# Fitting a minibinder to a DUF1579 protein

This site asks a binder to cover aromatic and aliphatic side chains on strands while satisfying lysines, an arginine and glutamates in and around the adjoining loops. Burying nonpolar surface usually pays, but burying an unpartnered charge is costly. The target is a DUF1579 domain-containing protein from Bacteroidota, and the binder is a helical design of 79 residues.

Target: MSINTKADNTLIKIQNFDFLIGKWNVLNKKLKERLKDCNEWIEFPAKMETKPFLNGLGLMDEMKSSHYGDNFIGFSIRMVNPKTNIWTIYWADTSSPENYLKEQVTGEFKNGIGEFYGKELYLGKEYKLRFTWKKQSENTALWEQAYFDEKAKEWETNWTMEFTRKN

Starting binder: MPTLEELMDRAKATPGERQAVRAIVARMESTDFPAEAKALLEELAAASDALAEAEGNDPDLKEEFRSVLQRLYNFGFLR

Folding the sequences together gives this model.
Amino acid sequence: MSINTKADNTLIKIQNFDFLIGKWNVLNKKLKERLKDCNEWIEFPAKMETKPFLNGLGLMDEMKSSHYGDNFIGFSIRMVNPKTNIWTIYWADTSSPENYLKEQVTGEFKNGIGEFYGKELYLGKEYKLRFTWKKQSENTALWEQAYFDEKAKEWETNWTMEFTRKN
Amino acid sequence: MPTLEELMDRAKATPGERQAVRAIVARMESTDFPAEAKALLEELAAASDALAEAEGNDPDLKEEFRSVLQRLYNFGFLR
């Protein structure tokens, strides 16, 4: 009986988010009012670049938009525990320096779809938060953010990002 | 003319609502706000004035104030 002494699980687990490596055009869509049965959205473009770090156990990205007449920069890191296959995602942005990397979501990919859960404050109230990530093709991907609506007992998507690879 | 803090006091805005207004104002001071967002800021001021005249007690005016506040807050990357 031969023992398999090589563990390549790190490479396999990194493949969950490895599709994000590279440069992207991003179409942002945000719901105008959350948890109000609103069907009105705003749209604005952004650009994102994602790079690996931590020898492939993590990815970092920056998102930039000047749609509103400034140079907003958003930053995320996403890191996997290779023993559990659980990812943790943190974020920061140039408009909220007091909140750098304070909030997080955790989760995993199942059947090619990533679901990640946490909490955030919105207008002074805490909400259950879900991110959903999906690779759609080699050149397209989708991210969604949702809050849990306690009255309706369902998730309301309030922000989407449609990724199209540049280059 | 009342300051924005005086309007929030008269409207009996919650701490979370005041924090959201401060975040909006800070962003306006650092960026060139689009015309649609400037119009929403004018609507927010009008909704604040109406709520202040009702001493913060009219539930329909409170709902209108929060609706306008959300629409303004959700511009861009504010979470």

All structures and binding effects here are computed, so they are presumably sensible estimates, but not measurements. Each step makes substitutions in the reference, the best binder so far.

## The tail and the helix leading into it

With p.Pro34Ala + p.Phe77Tyr, computed binding falls sharply. In the starting design, binder Pro34 rests on target Tyr68, and binder Phe77 sits in a pocket of target Phe44, Met63, Ser65, Phe72 and Trp159. An added hydroxyl may be awkward to bury there, but the variant has no reliable placement and either substitution could be responsible.

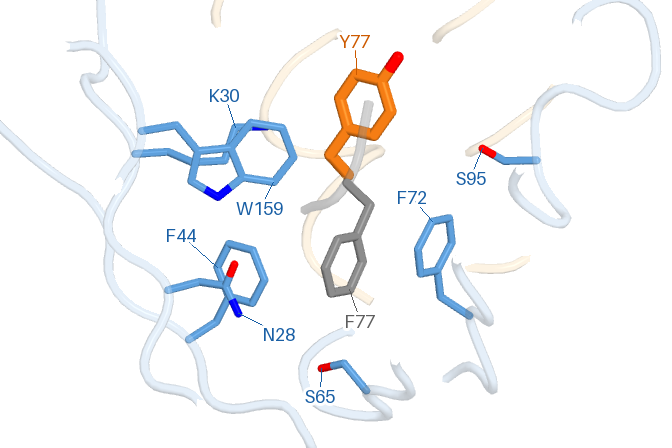
Substitution p.Phe77Tyr on the reference pose, with the old side chain gray, the new one orange and target residues, including Phe44, Phe72 and Trp159, blue. Only one of the repeated predictions is pictured each time, with dashes for its possible hydrogen bonds; the discussion ignores those that don't recur across predictions.

The pair p.Glu63Asn + p.Phe77Glu also ranks far worse. Binder Glu63, on helix 4, gives up the charge that pairs with target Lys36, and a carboxylate replaces the ring in the pocket. Both plausibly hurt, and no dependable complex emerges.

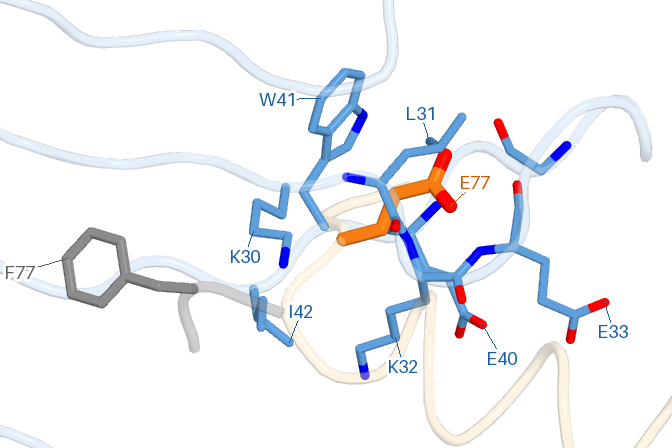
Substitution p.Phe77Glu on the reference pose, near target Lys30, Lys32 and Glu40.

Next, p.Gln70Ser + p.Gly76Val ranks better and becomes the reference. Binder Ser70 loses glutamine's hydrogen bonds to target Arg34 and Tyr122, while Val76 loses glycine's backbone bonds to target Lys30 and Tyr68. These losses do not explain a gain, which may come from rearrangement: binder Arg27 now reaches target Tyr68 and Ser95, binder Phe33 meets that same tyrosine, and binder Phe77 leaves target Phe44.

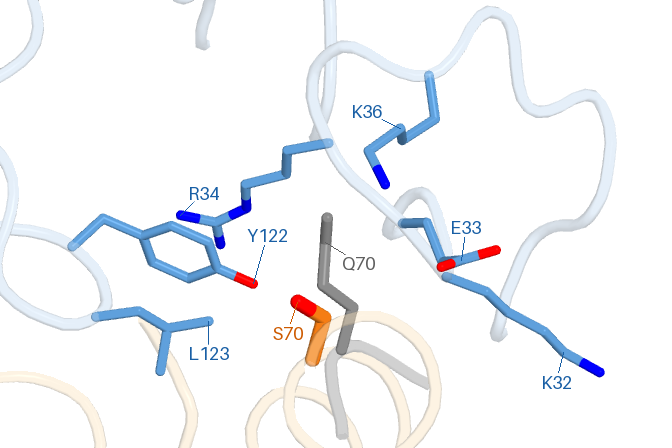
Substitution p.Gln70Ser beside target Glu33, Arg34 and Tyr122.

## The target's His67 and Tyr68 loop

Alone, p.Thr31His raises computed binding and is kept. Threonine in this binder loop only grazes target Tyr68 and Gly69, whereas histidine lies against Tyr68 and hydrogen-bonds to the target's His67 backbone. The larger, polar ring seems to span a gap that threonine cannot.

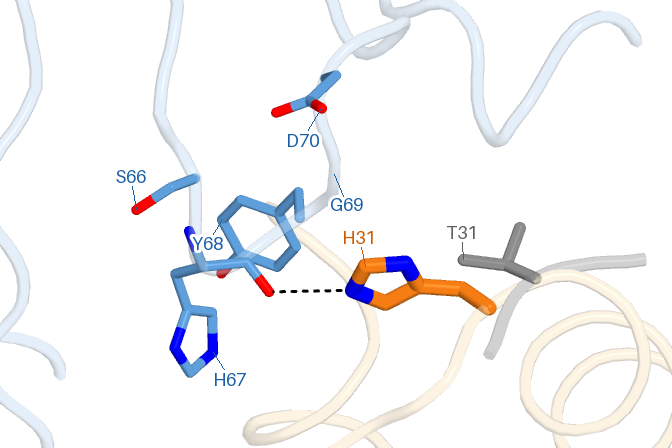
Substitution p.Thr31His beside target His67, Tyr68 and Gly69.

The step p.His31Thr + p.Phe75Lys is predicted to destabilize the complex severely, leaving its geometry uncertain. Besides undoing the previous gain, it puts a charge where binder Phe75 covers target Ile42 and His67, a surface that probably prefers a nonpolar partner.

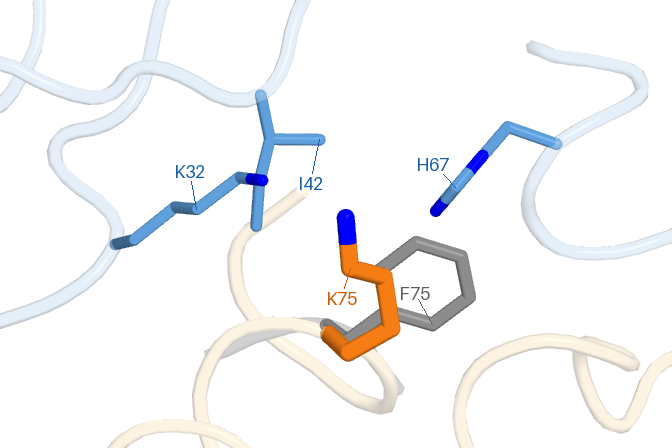
Substitution p.Phe75Lys on the reference pose, near target Lys32, Ile42 and His67.

## The binder's C-terminus

Computed binding drops steeply with p.Ser70Ala + p.Arg79Val, and the binder cannot be placed reliably. Its Ser70 has little contact to lose, but its Arg79 lies against target Trp91 and Trp159, pairs with Glu120 and hydrogen-bonds to Gln145. Valine has neither the reach nor the charge, making it the likelier cause.

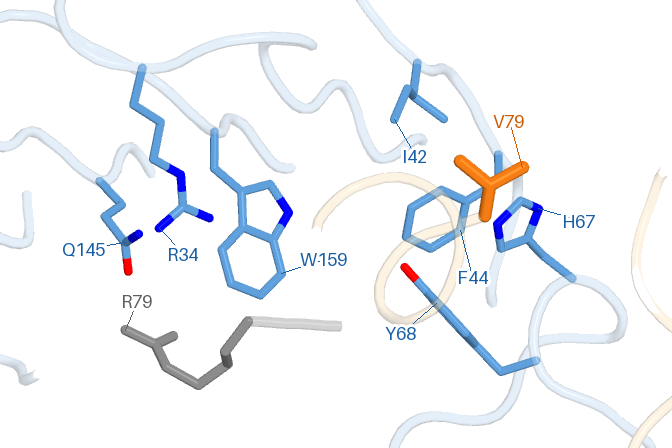
Substitution p.Arg79Val on the reference pose, near target Arg34, Gln145 and Trp159.

The combination p.Ser67Asp + p.Leu78Met underperforms in silico. Binder Leu78 by now occupies the aromatic pocket, and methionine keeps most of its contacts, though not target Phe44. Binder Asp67 gains a salt bridge to target Lys36 but replaces serine's hydrogen bond to target Glu33 with adjacent negative charges, which may outweigh it.

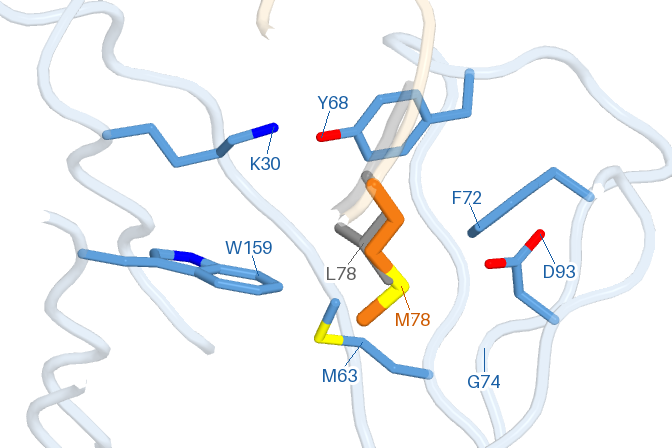
Substitution p.Leu78Met among target Met63, Tyr68, Phe72 and Trp159.

With p.Arg27Gln + p.Arg79Met, the design ranks far worse and finds no convincing orientation. Methionine could cover tryptophans but cannot form a salt bridge to target Glu120, so length alone may not suffice. Binder Arg27's contacts with target Tyr68 and Ser95 are also at stake.

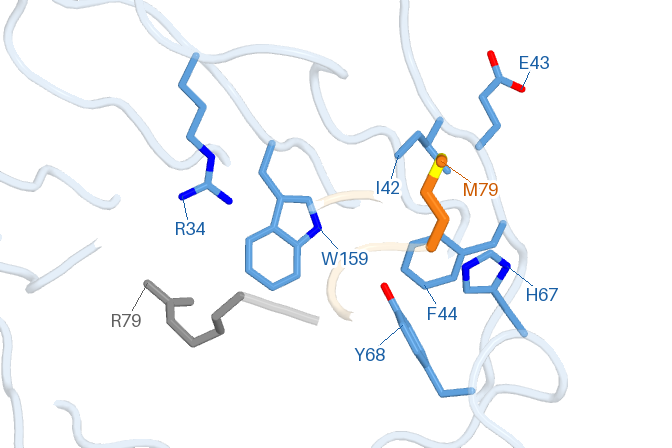
Substitution p.Arg79Met on the reference pose, near target Arg34, Phe44 and Trp159.

## Helix 4 along the charged rim

A large predicted destabilization follows p.Glu63Leu + p.Asn74Gln. Leucine cannot pair with target Lys36, and glutamine's extra methylene may misalign the bonds that binder Asn74 makes to target Tyr122 and the backbone of Leu31 and Lys32. No trustworthy structure is available to check either idea.

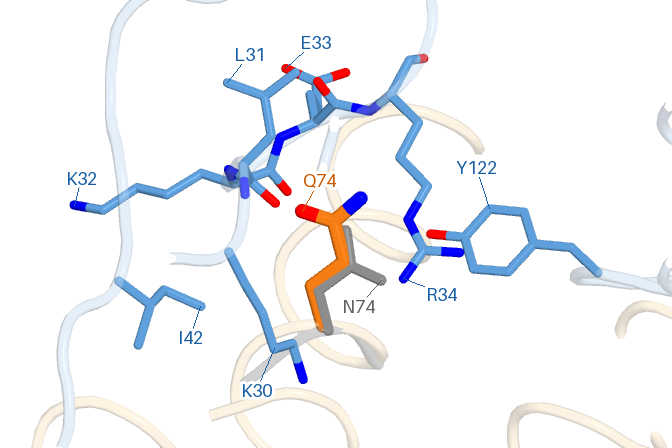
Substitution p.Asn74Gln on the reference pose, near target Leu31, Lys32 and Tyr122.

By itself, p.Glu63Trp ranks far worse, again without a settled complex. A bulky, neutral ring replaces the partner of target Lys36. Every variant lacking binder Glu63 fares badly, which suggests that the salt bridge matters, although bulk could contribute here.

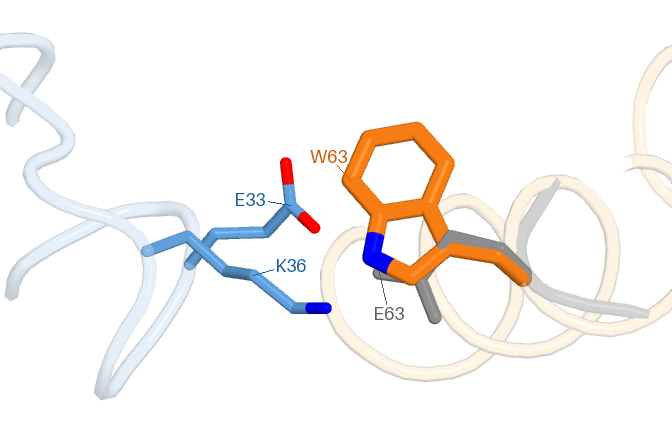
Substitution p.Glu63Trp on the reference pose, near target Glu33 and Lys36.

For p.Ser70Asp + p.Phe77Trp, computed binding goes far down. Binder Asp70 gains hydrogen bonds to target Arg34 and Tyr122, but its charge sits near target Glu33 and is probably repelled. Binder position 77 now rests on target Ser95, where tryptophan stays while losing a backbone bond to target Tyr68.

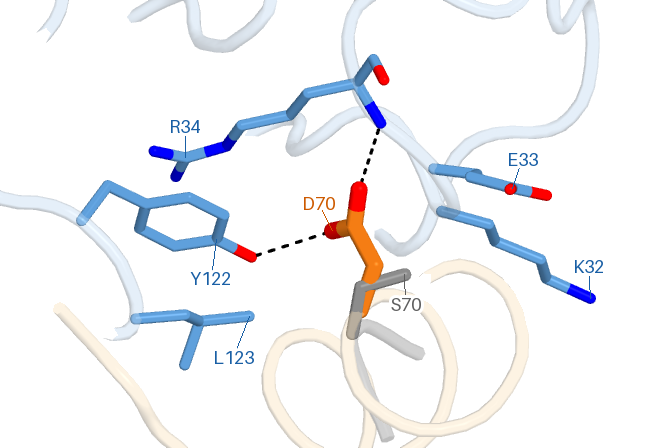
Substitution p.Ser70Asp beside target Glu33, Arg34 and Tyr122.

The pair p.Arg66Tyr + p.Ser70Gln outperforms the reference in silico and is carried forward. Binder Tyr66 leans on target Leu123, whose backbone arginine had bonded. The restored Gln70 hydrogen-bonds to target Tyr122 and the Arg34 backbone without aspartate's charge. Either substitution may supply the gain, which comes even as binder His31 loses its contacts.

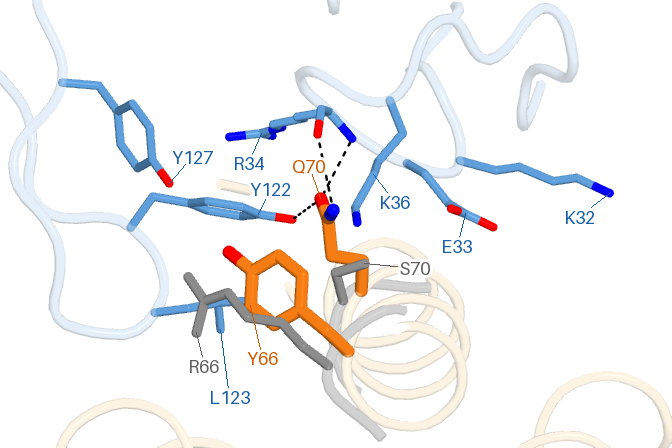
Substitutions p.Arg66Tyr + p.Ser70Gln beside target Glu33, Arg34, Tyr122 and Leu123.

## Helix 2 and the neighbouring interface

With p.Glu17Asp, computed binding falls sharply and the binder's placement becomes uncertain. Its Glu17 only brushes target Leu123, so the contacts do not explain this result.

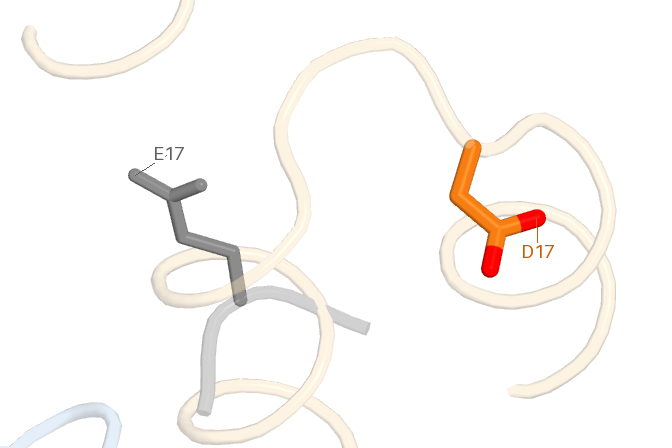
Substitution p.Glu17Asp on the reference pose, with no target residue close enough to draw.

The step p.Arg27Val + p.Phe75Tyr ranks far worse. Binder Val27 makes no lasting contact where arginine held target Tyr68 and Ser95. Binder Tyr75 keeps target Ile42 and the backbone bond to His67, but no longer lies against that histidine. Both changes may loosen the hold on this target loop.

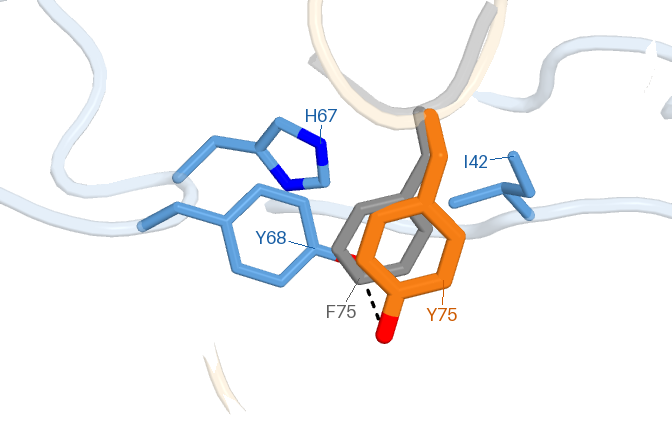
Substitution p.Phe75Tyr beside target Ile42, His67 and Tyr68.

Together, p.Gln70Ile + p.Leu78Pro are predicted to destabilize the complex greatly. Isoleucine cannot make glutamine's hydrogen bonds, and proline loses leucine's contact with target Trp159. Binder Phe77 and Arg79 also lose backbone bonds, perhaps because proline constrains the tail.

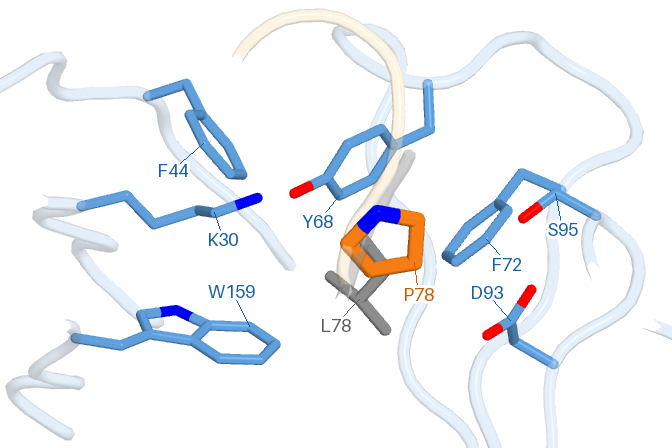
Substitution p.Leu78Pro among target Tyr68, Phe72, Asp93 and Trp159.

The variant p.Arg27Lys + p.Asn74Asp underperforms badly in silico. Binder Lys27 finds new partners in target Ser96 and Glu98. Binder Asp74 keeps target Tyr122 but loses the bonds to Lys30 and Lys32, and binder Arg71 loses its salt bridges to target Glu33 and Glu40. Aspartate lacks asparagine's side-chain donor, which could unsettle this network.

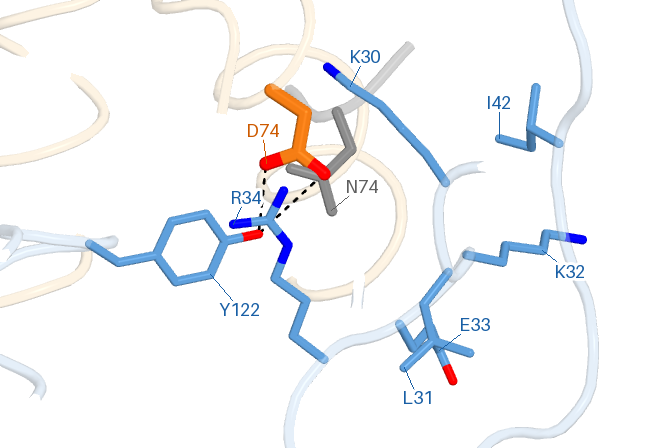
Substitution p.Asn74Asp beside target Lys30, Lys32 and Tyr122.

Computed binding goes down with p.Gly16Glu. Glycine scarcely meets target Leu123 and Gly124, while glutamate presses against Gly124. The added contact may not repay bringing an unpaired charge to the surface.

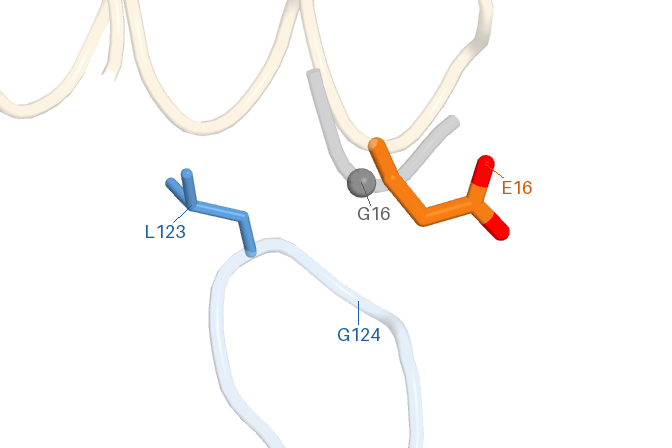
Substitution p.Gly16Glu beside target Leu123 and Gly124.

On helix 4, p.Ser67Gln ranks far worse. Glutamine touches target Glu33 without serine's hydrogen bond, and the binder's tail loses contacts with target Asp93 and Arg34. As with aspartate earlier, the replacement seems a poor match for a spot suited to a small hydroxyl.

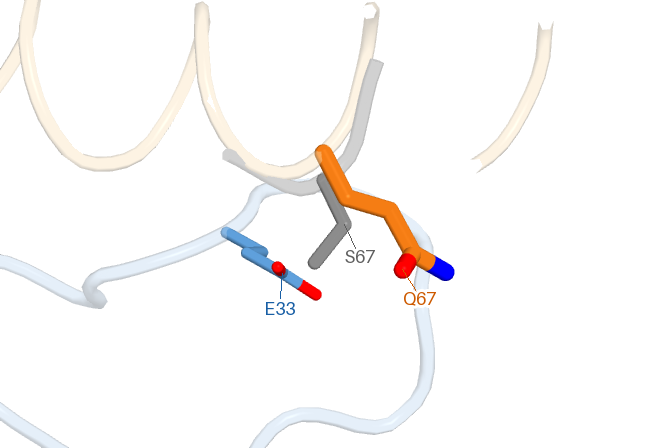
Substitution p.Ser67Gln beside target Glu33.

## The whole interface

The best design carries p.Thr31His + p.Arg66Tyr + p.Gly76Val. It ranks far better than the start, and its interface is predicted with confidence.

Final binder: MPTLEELMDRAKATPGERQAVRAIVARMESHDFPAEAKALLEELAAASDALAEAEGNDPDLKEEFYSVLQRLYNFVFLR

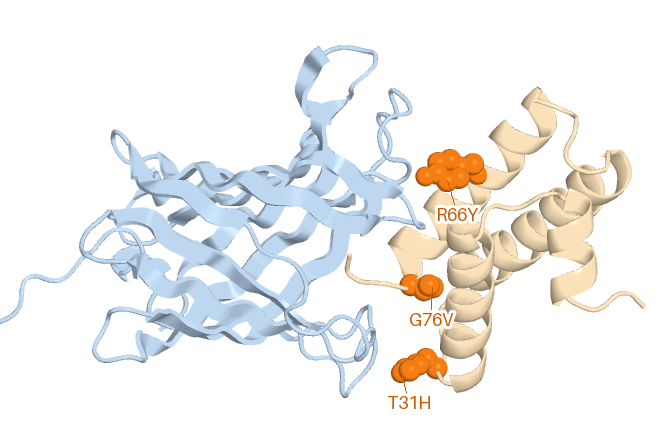
The final complex, with the target pale blue, the binder pale orange and side chains that differ from the start as orange spheres.

The predictions favor a binder whose helix 4 and tail carry the interface. On the helix, they favor an acid at 63 for target Lys36, a small hydroxyl at 67 for target Glu33, and neutral amides, Gln70 and Asn74, for the target's backbone and Tyr122. Binder Arg71 pairs with target glutamates and binder Tyr73 covers target Tyr122 and Leu123, though neither is varied.

Toward the tail, the favored binder residues are Phe75 against target Ile42, Phe77 by target Ser95, Leu78 in the aromatic pocket, and Arg79 reaching the target's tryptophans and Glu120. Binder Arg27 and Tyr66 supply flanking contacts, while His31 and Val76 come from favorable steps but lack steady final contacts. Many of these preferences rest on paired substitutions and remain tentative.

The predictions argue against placing acids beside target Glu33, removing the binder's charges at 63 or 79, making its phenylalanines more polar, and assuming that a conservative substitution is harmless.